# Fitting a nanobody to a helical face of a UPF0033 domain protein

How can a binder cover a greasy patch that has charges along its edge? The site considered here, on a UPF0033 domain-containing protein from Comamonadaceae, is a mostly helical surface where leucines and a proline lie beside arginines and histidines. Nonpolar side chains favor being covered, whereas charged ones give up water reluctantly and need a partner in return. A binder has to accommodate both.

The target sequence: MSGPNHNQRETPANQATPELDARGLGSPLPVLRAHRAMRELLPGEQLRVLTSHPQTVTEFQLLAKHVPGCELLSQEEREGSFVHLLLRRR

The starting design, a nanobody (VHH) of 116 residues: QVQLQESGGGLVQPGGSLRLSCAASGDVSSIDYVGWYRQSPGKQRELVATIIFGLGGIHVYSVKGRFTISRENAKNAWYLQMNSLKPEDTGVYYCHAVLQSYDQSWGQGTQVTVSS

Here is the predicted structure of the unmutated complex.
Amino acid sequence: MSGPNHNQRETPANQATPELDARGLGSPLPVLRAHRAMRELLPGEQLRVLTSHPQTVTEFQLLAKHVPGCELLSQEEREGSFVHLLLRRR
Amino acid sequence: QVQLQESGGGLVQPGGSLRLSCAASGDVSSIDYVGWYRQSPGKQRELVATIIFGLGGIHVYSVKGRFTISRENAKNAWYLQMNSLKPEDTGVYYCHAVLQSYDQSWGQGTQVTVSS
């Protein structure tokens, strides 16, 4: 039975999506924490960020627009929280 | 510790311009993020413009296309240029800094009133 070991577990496709819980943090801390965390990802890896404030919807869109190599894949609202999925492209 | 002092607010007619200034003092080398926020009557404080340091350079953004944030190279100061002002831009404008420690500093706020 072949496993994923040919490409090492450090390969992004073989790891669970890291999650950054920024709920309860006020602006701009969720974006800053996410921005710093993105620098530690490998290309192709994603980051899921949890936030509490609706203003973070716009703030994460701005992060992705202005930070090279950062893409915003999705945003969704769940029970008063917001979930932002970011991708490090290159 | 970082202290912030805003200036440049005031009363202006619709269509006019204002330039807000924020001067920082204290442990300014630890500043990681600077920005401008505003709070309009009956609304939550909202981001207007920001500069993020430390990510391969300086990244500048403004939420309002009529507003531009800039930084003075040799000083610990940043500015908000507000053009084509509308009554909806009325509010208290705050400069804001976040340190590498994640501690935050806010200015006292400067009132901008856009009214004919």
């Amino acid at each position: 039975m072949s496993g994923p070991n040919h490409n090492q577990r450090e390969t992004p496709a073989n790891q669970a999506t890291p999650e950054l819980d920024a709920r309860g943090l006020g602006s701009p801390l969720p974006v800053l924490r996410a921005h710093r965390a993105m620098r530690e990802l490998l290309p192709g890896e994603q980051l899921r960020v949890l936030t509490s404030h609706p203003q973070t919807v716009t703030e994460f869109q701005l992060l992705a627009k202005h930070v090279p190599g950062c893409e915003l894949l999705s945003q969704e609202e769940r029970e008063g929280s917001f979930v932002h999925l970011l991708l490090r492209r290159r | 510790q970082v202290q912030l002092q805003e200036s440049g607010g005031g009363l202006v007619q619709p269509g006019g311009s204002l330039r807000l200034s924020c001067a920082a003092s204290g442990d300014v080398s630890s500043i990681d993020y600077v920005g401008w926020y505003r709070q309009s009557p009956g609304k939550q404080r909202e981001l207007v413009a920001t500069i993020i340091f430390g990510l391969g350079g300086i990244h500048v953004y403004s939420v309002k296309g009529r507003f531009t944030i800039s930084r003075e190279n040799a000083k610990n100061a940043w500015y908000l240029q507000m053009n084509s002002l509308k009554p909806e831009d009325t509010g208290v404008y705050y400069c804001h800094a976040v340190l590498q420690s994640y501690d935050q500093s806010w200015g006292q706020g400067t009132q901008v009133t856009v009214s004919s």

Every structure and every change in binding described here came from a prediction model, and none was measured at the bench. Residues are numbered sequentially along each chain, without an antibody numbering scheme.

In the starting complex, the binder's Y33, H96 and V98 gathered around the target's P28, with Y33 and V98 also covering L32. The binder's D32 and Y102 both engaged target R36. From CDR2, L55 lay against target H35 and R39, while H59 and the framework residue Y61 reached target H66. Each step applied one or more replacements to the best design so far and was judged against it.

## Step 1: I52R and L55I

Both replacements fell in CDR2. The binder's I52 only grazed target L32 and H35, while L55 rested against H35 and R39.

By the model, the variant was less likely to bind, and the starting design stayed. It could not be placed reliably on the target, so its contacts were unknown. An arginine may have been unwelcome near this positively charged helix, or the branching of isoleucine may have strained the loop.

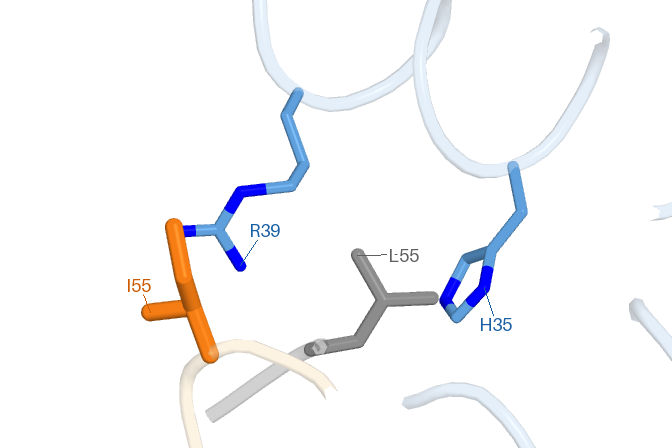
L55I near target H35 and R39, with the variant laid onto the earlier pose; the old side chain is gray, the new one orange and the target's residues blue. Only one of the repeated predictions is pictured each time, with dashes for its possible hydrogen bonds; the text counts only contacts that most of the models share.

## Step 2: D32E, Y33F and F53Y

In CDR1, D32 formed a salt bridge with target R36, and Y33 covered target P28 and L32. F53, in CDR2, had no lasting contact with the target.

The model rated this combination more likely to bind, and all three replacements were carried forward. E32 kept the salt bridge, F33 covered the same residues, and Y53 made no consistent contact. The binder's Y37 also gained a hydrogen bond to the backbone of target S27. Shedding a hydroxyl may have suited the nonpolar patch, and glutamate's extra reach may have eased the charge pairing, but neither was tested alone.

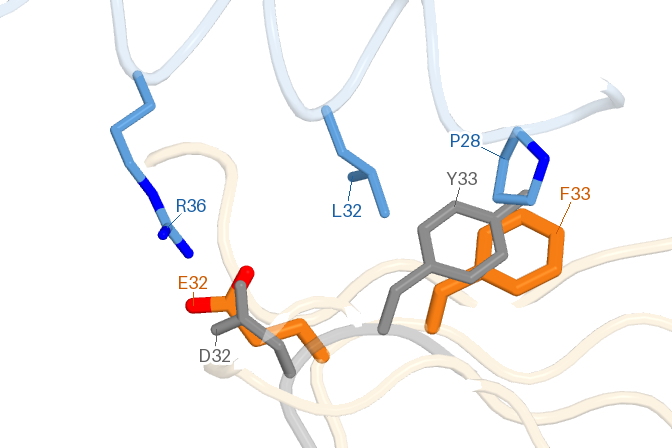
Y33F and D32E beside target P28, L32 and R36.

## Step 3: G54N, Y102V and Q104R

G54, in CDR2, did not engage the target. In CDR3, Y102 lay across target L29, R33 and R36 and hydrogen-bonded to R36, while Q104 touched L29.

Binding became less likely in the prediction, and the step 2 design remained the best so far. Neither N54 nor V102 held on to the target. R104 still touched L29 and added a hydrogen bond to the backbone of S27, but the binder's H59 lost its bond to the backbone of target H66. Losing the tyrosine was a plausible cause, since valine has neither its reach nor its hydroxyl.

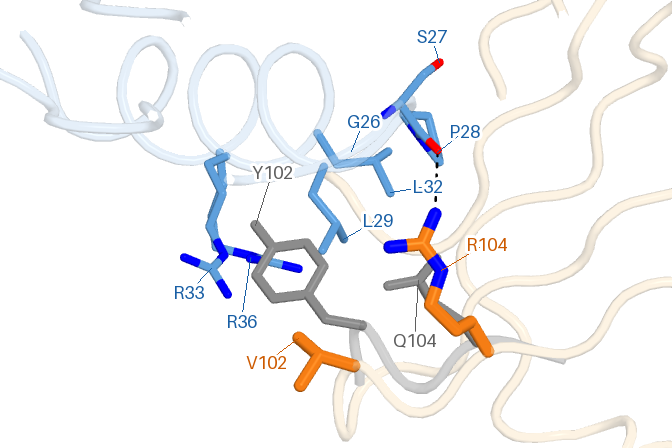
Y102V and Q104R with target S27, L29, R33 and R36 among the residues drawn.

## Step 4: H59F

The binder's H59, in CDR2, hydrogen-bonded to the backbone of target H66.

With phenylalanine there, the modelled likelihood of binding was about the same, and H59 was retained. The new ring lay against target H66 and P68. Nonpolar contact may have made up for the hydrogen bond, or that bond may have contributed little.

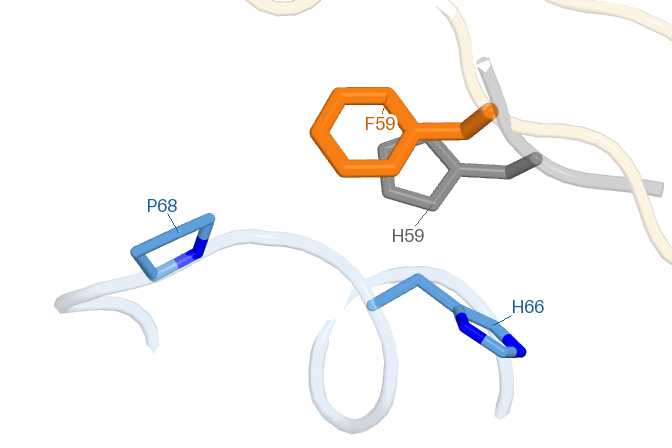
H59F next to target H66 and P68.

## Step 5: E32S

This replacement removed the binder's charge from the salt bridge with target R36.

The model found the variant about as likely to bind as before, so E32 stayed. S32 merely brushed target L32. Elsewhere, the binder's H96 came back into contact with P28, and H59 lost its backbone hydrogen bond. The salt bridge appeared dispensable, perhaps because an exposed charge pair gains little over the same groups surrounded by water.

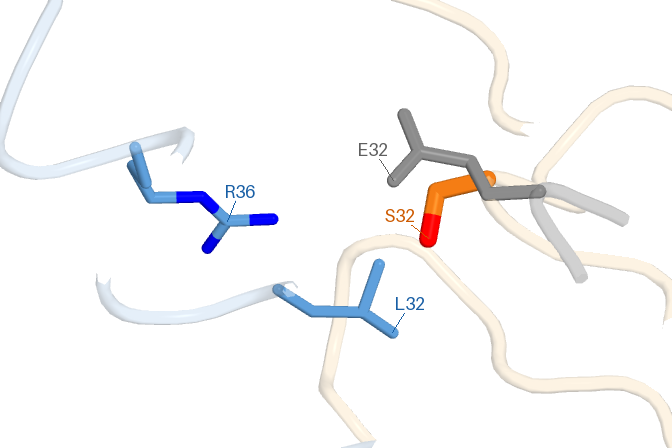
E32S near target L32 and R36.

## Step 6: H59Y, V98A and Y102L

H59 bonded to the backbone of target H66. In CDR3, V98 covered target P28 and L32, and Y102 spanned L29, R33 and R36.

This variant was far less likely to bind, by the model, and was set aside. No dependable binding arrangement emerged. Because position 59 had tolerated phenylalanine, suspicion fell mainly on CDR3, where alanine would cover less of the nonpolar patch and leucine could not hydrogen-bond to R36.

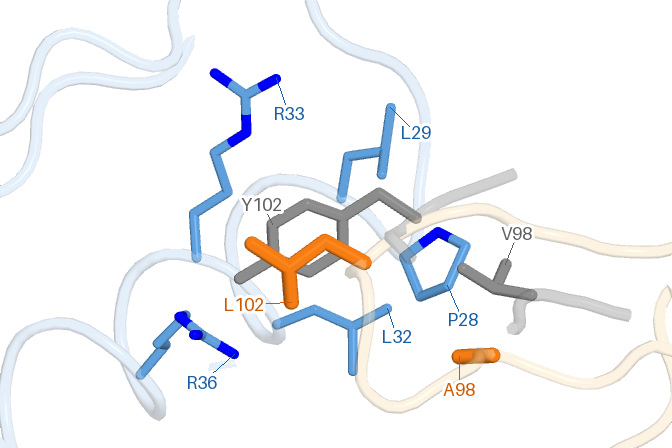
Y102L and V98A with target P28, L29, L32, R33 and R36.

## Step 7: G54R, V98A and Q104N

The binder's G54 made no regular contact, V98 sat against target P28 and L32, and Q104 leaned on L29.

The predicted chance of binding fell sharply, leaving the step 2 design in place. The model could not settle on a complex. V98A was shared with the previous step, which hinted that the valine mattered. However, adding positive charge at 54 or shortening the side chain at 104 could also have hurt.

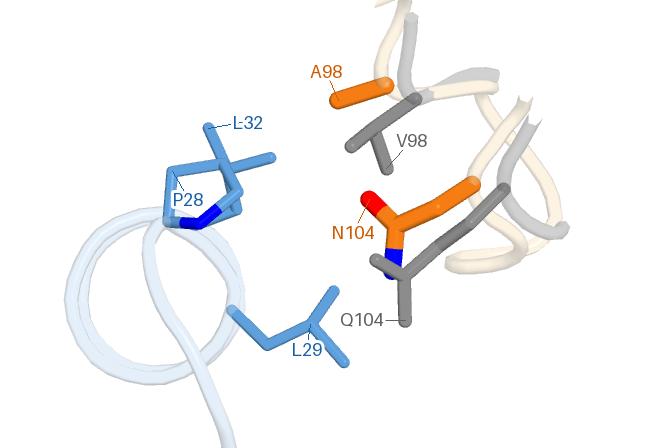
Q104N and V98A near target P28, L29 and L32, with the variant laid onto the earlier pose.

## Step 8: F33I, G54K and Y102G

F33 covered target P28 and L32, G54 had no steady partner, and Y102 stretched over L29, R33 and R36.

The model judged the result much less likely to bind, and none of the replacements was kept. Its position on the target was uncertain. Removing both aromatic rings probably stripped away much of the contact surface, though the lysine's share in the decline was unknown.

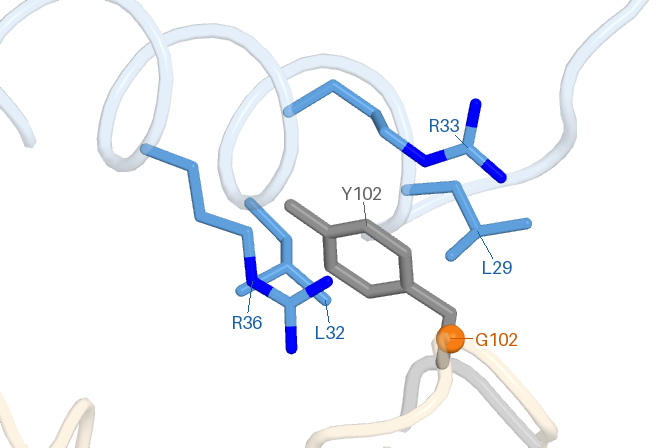
Y102G beside target L29, L32, R33 and R36.

## Step 9: I52F, G54D and Y102I

In the best design so far, I52 touched target L32, G54 remained uninvolved, and Y102 held its place along L29, R33 and R36.

Together these made binding less likely in the model, and they were dropped. No trustworthy complex was available to explain why. Isoleucine could not supply the tyrosine's hydrogen bond, and phenylalanine may have crowded position 52. Glycine also permits backbone angles that other residues resist, so G54 could have mattered without touching the target.

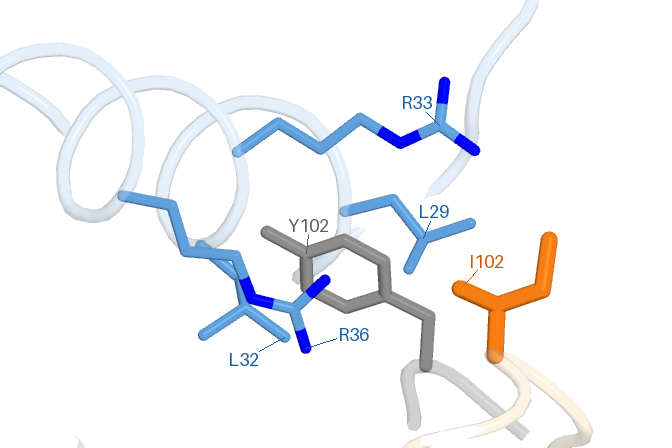
Y102I beside target L29, L32, R33 and R36.

## Step 10: L55R and G56Q

In CDR2, L55 rested on target H35, and G56 made only glancing contact with the same histidine.

The prospects of binding were essentially unchanged in the prediction, so the step 2 design stood. R55 lay against target R39, bringing like charges close, while Q56 found no stable partner. The binder's H96 regained contact with P28, but Y37 and H59 lost their hydrogen bonds to the target backbone. Arginines can stack despite their charge, which may explain the tolerance.

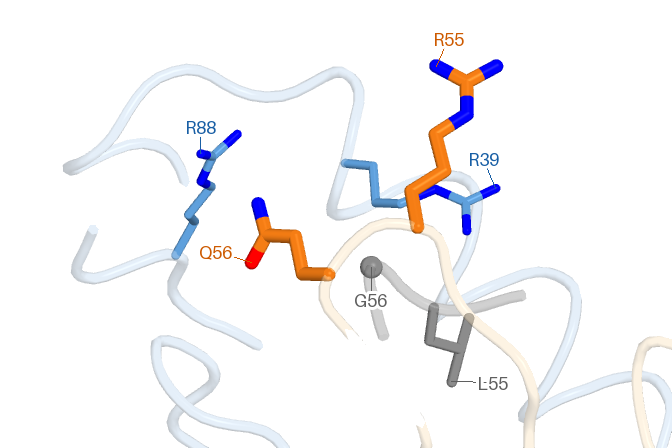
L55R and G56Q with target R39 and R88, the old binder laid onto the new pose.

## Step 11: I52L and L55P

The binder's I52 was in contact with target L32, and L55 with target H35.

This pair was more likely to bind, by the model, and became part of the best design so far. L52 now met H35, P55 just skimmed R39, and the binder's H96 again touched P28. These contacts did not clearly explain the gain. Proline may have steadied a useful loop shape, or leucine may have fitted the helix better.

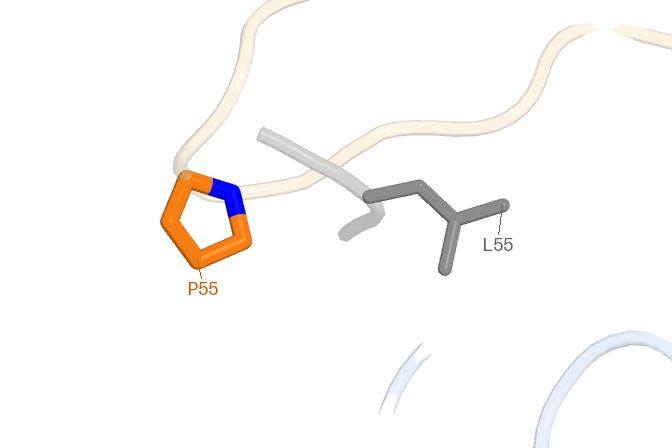
L55P, with the old binder laid onto the new pose and no target residue close enough to be drawn.

## Step 12: F33V

The ring of the binder's F33 covered target P28 and L32.

Valine left the design far less likely to bind in the model's view, and F33 was kept. No convincing complex was predicted. Valine is nonpolar, but it was probably too short to cover both target residues.

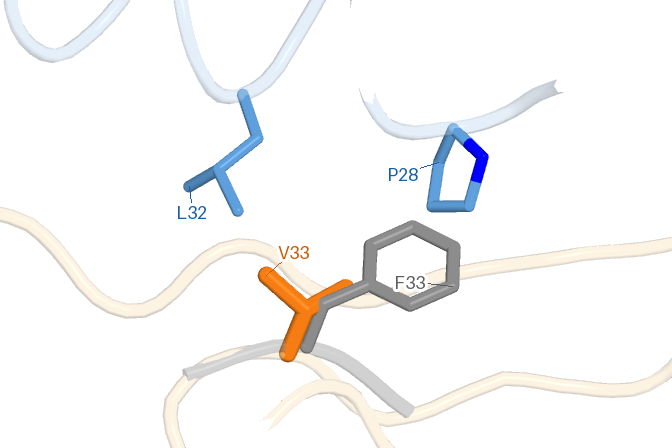
F33V facing target P28 and L32.

## Step 13: E32M

The binder's E32 paired with target R36. Methionine offered similar length without the charge.

Predicted binding became much less likely, so the glutamate stayed. The model gave no reliable placement. Since serine had been tolerated, lost charge alone was a poor explanation. A long nonpolar side chain may have been ill suited to the polar surroundings of R36.

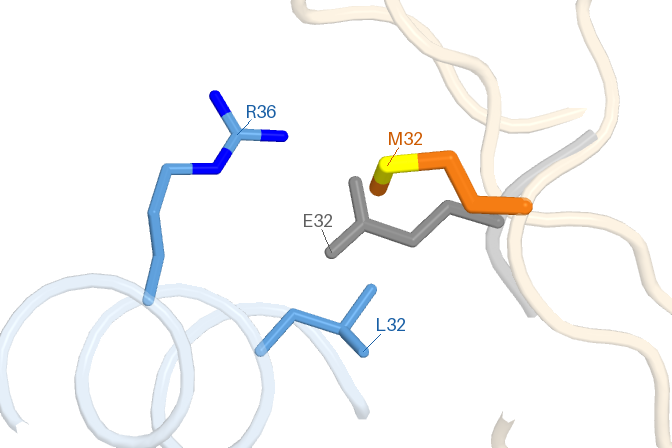
E32M near target L32 and R36, with the variant laid onto the earlier pose.

## Step 14: F33L

Leucine, larger than valine, replaced the ring that lay over target P28 and L32.

The model put this variant's chance of binding far below that of the step 11 design, which stood. The docking arrangement was again unresolved. Nonpolar bulk evidently did not suffice, suggesting a need for a flat aromatic face, a common partner for proline rings.

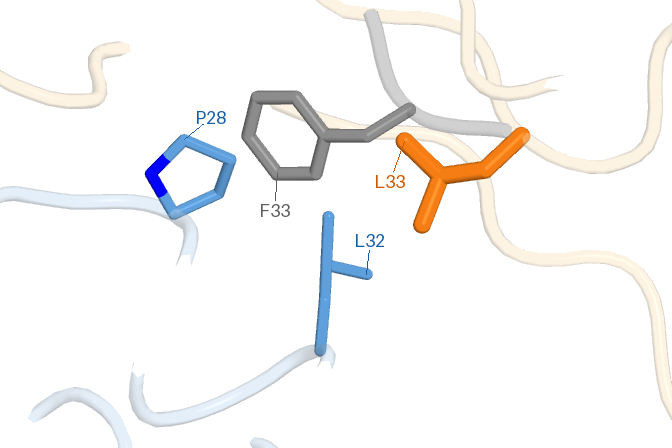
F33L facing target P28 and L32.

## Step 15: V34M

The binder's V34, next to F33 in CDR1, had no persistent contact with the target.

The variant came out less likely to bind, by the model, and was not adopted. M34 did not engage the target either, so contacts offered no explanation. This position usually points into the nanobody core, where a longer side chain might have shifted CDR1.

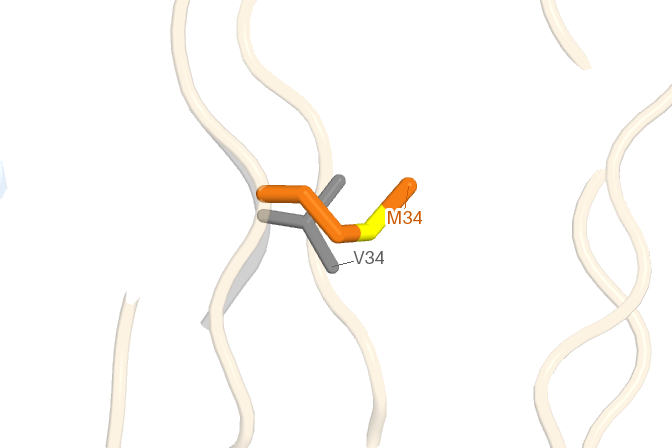
V34M, with no target residue close enough to be drawn.

## Step 16: F33W

Tryptophan put a larger aromatic system in place of the phenyl ring covering target P28 and L32.

A steep drop in the modelled likelihood of binding followed, and F33 remained. The complex could not be predicted with confidence. Taken with the other variants, this suggested a space that fitted a single six-membered ring but not a fused pair.

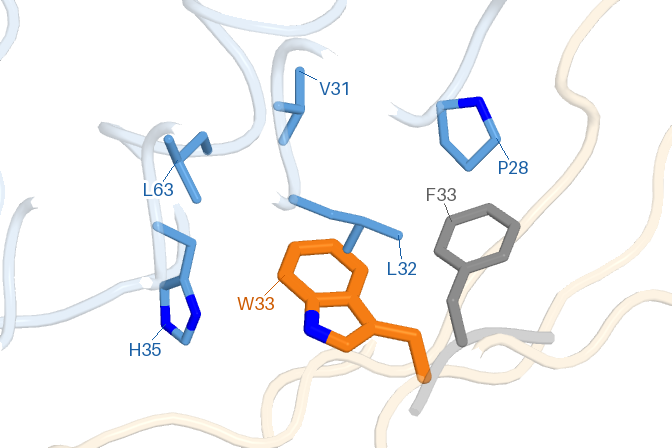
F33W among target P28, V31, L32, H35 and L63.

## Step 17: E32F

An aromatic ring replaced the binder's carboxylate opposite target R36.

By the model, binding was far less likely, and the step 11 design held. No credible arrangement was found. Although aromatic rings can stack on arginine, this result matched that of methionine, suggesting that position 32 disfavored large nonpolar groups.

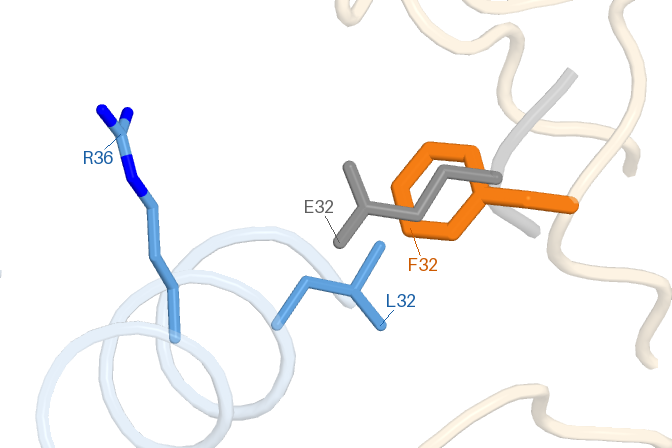
E32F near target L32 and R36.

## Step 18: G56D

In the best design so far, G56 of CDR2 had no sustained contact with the target.

Aspartate made the design far more likely to bind, according to the model, and was kept. D56 hydrogen-bonded to target H35 and lay against R39. Its short, negatively charged side chain probably suited both the histidine and the positive charge nearby. Glutamine had found no such hold in step 10, although it was tested in a different loop sequence, next to R55.

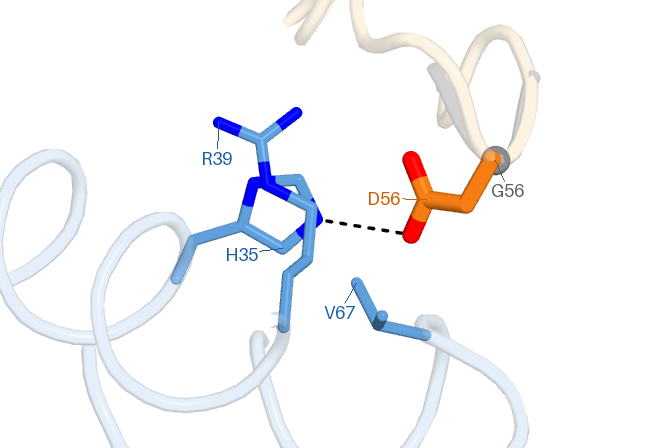
G56D with target H35, R39 and V67.

## The resulting design

The best design overall came from step 18 and carried D32E, Y33F, I52L, F53Y, L55P and G56D. By the model, it was far more likely to bind than the starting design, and its interface was predicted with confidence.

Its sequence: QVQLQESGGGLVQPGGSLRLSCAASGDVSSIEFVGWYRQSPGKQRELVATILYGPDGIHVYSVKGRFTISRENAKNAWYLQMNSLKPEDTGVYYCHAVLQSYDQSWGQGTQVTVSS

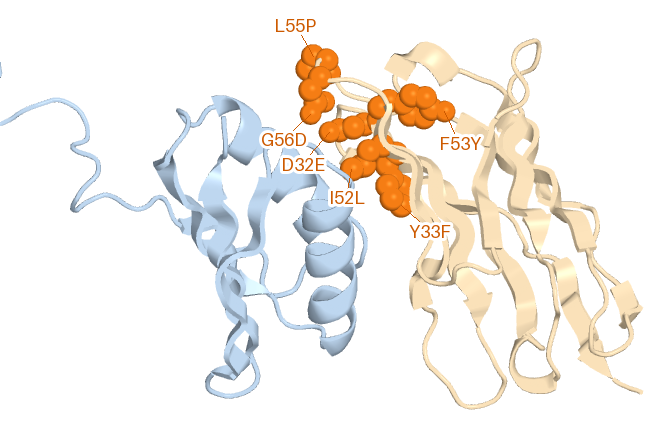
The whole final complex, with the target pale blue, the binder pale orange and the side chains that differ from the start as orange spheres.

## What this target wants from a binder

The predictions favored close nonpolar cover for target P28 and L32, supplied by the binder's F33 and V98, with H96 and L52 alongside. Position 33 did best with a single aromatic ring, while valine, leucine and tryptophan each cost heavily. The case for V98 was weaker, since it was only replaced in combination.

Along the charged edge, the model favored polar partners. The clearest gain came from aspartate at binder position 56, facing target H35 and R39. Position 32, opposite R36, accepted an acidic residue or serine, but not methionine or phenylalanine. Y102 combined broad contact with a hydrogen bond to R36, and every variant lacking it fared worse, although all had other replacements too.

Around these positions, the binder's Y37 bonded to target S27, Q100 bonded through its backbone to R36, and Q104 touched L29. Framework residues L47, Y61 and V63 extended the interface over target E59, L62 and H66. The binder's H59 ended up against V67, and its position had tolerated phenylalanine.

Overall, the predictions favored keeping F33, V98 and Y102, placing an aspartate by target H35 and R39, and retaining L52 and P55 as a pair. They argued against nonpolar bulk at 32, a differently shaped side chain at 33, methionine at 34 and, more tentatively, giving up the glycine at 54.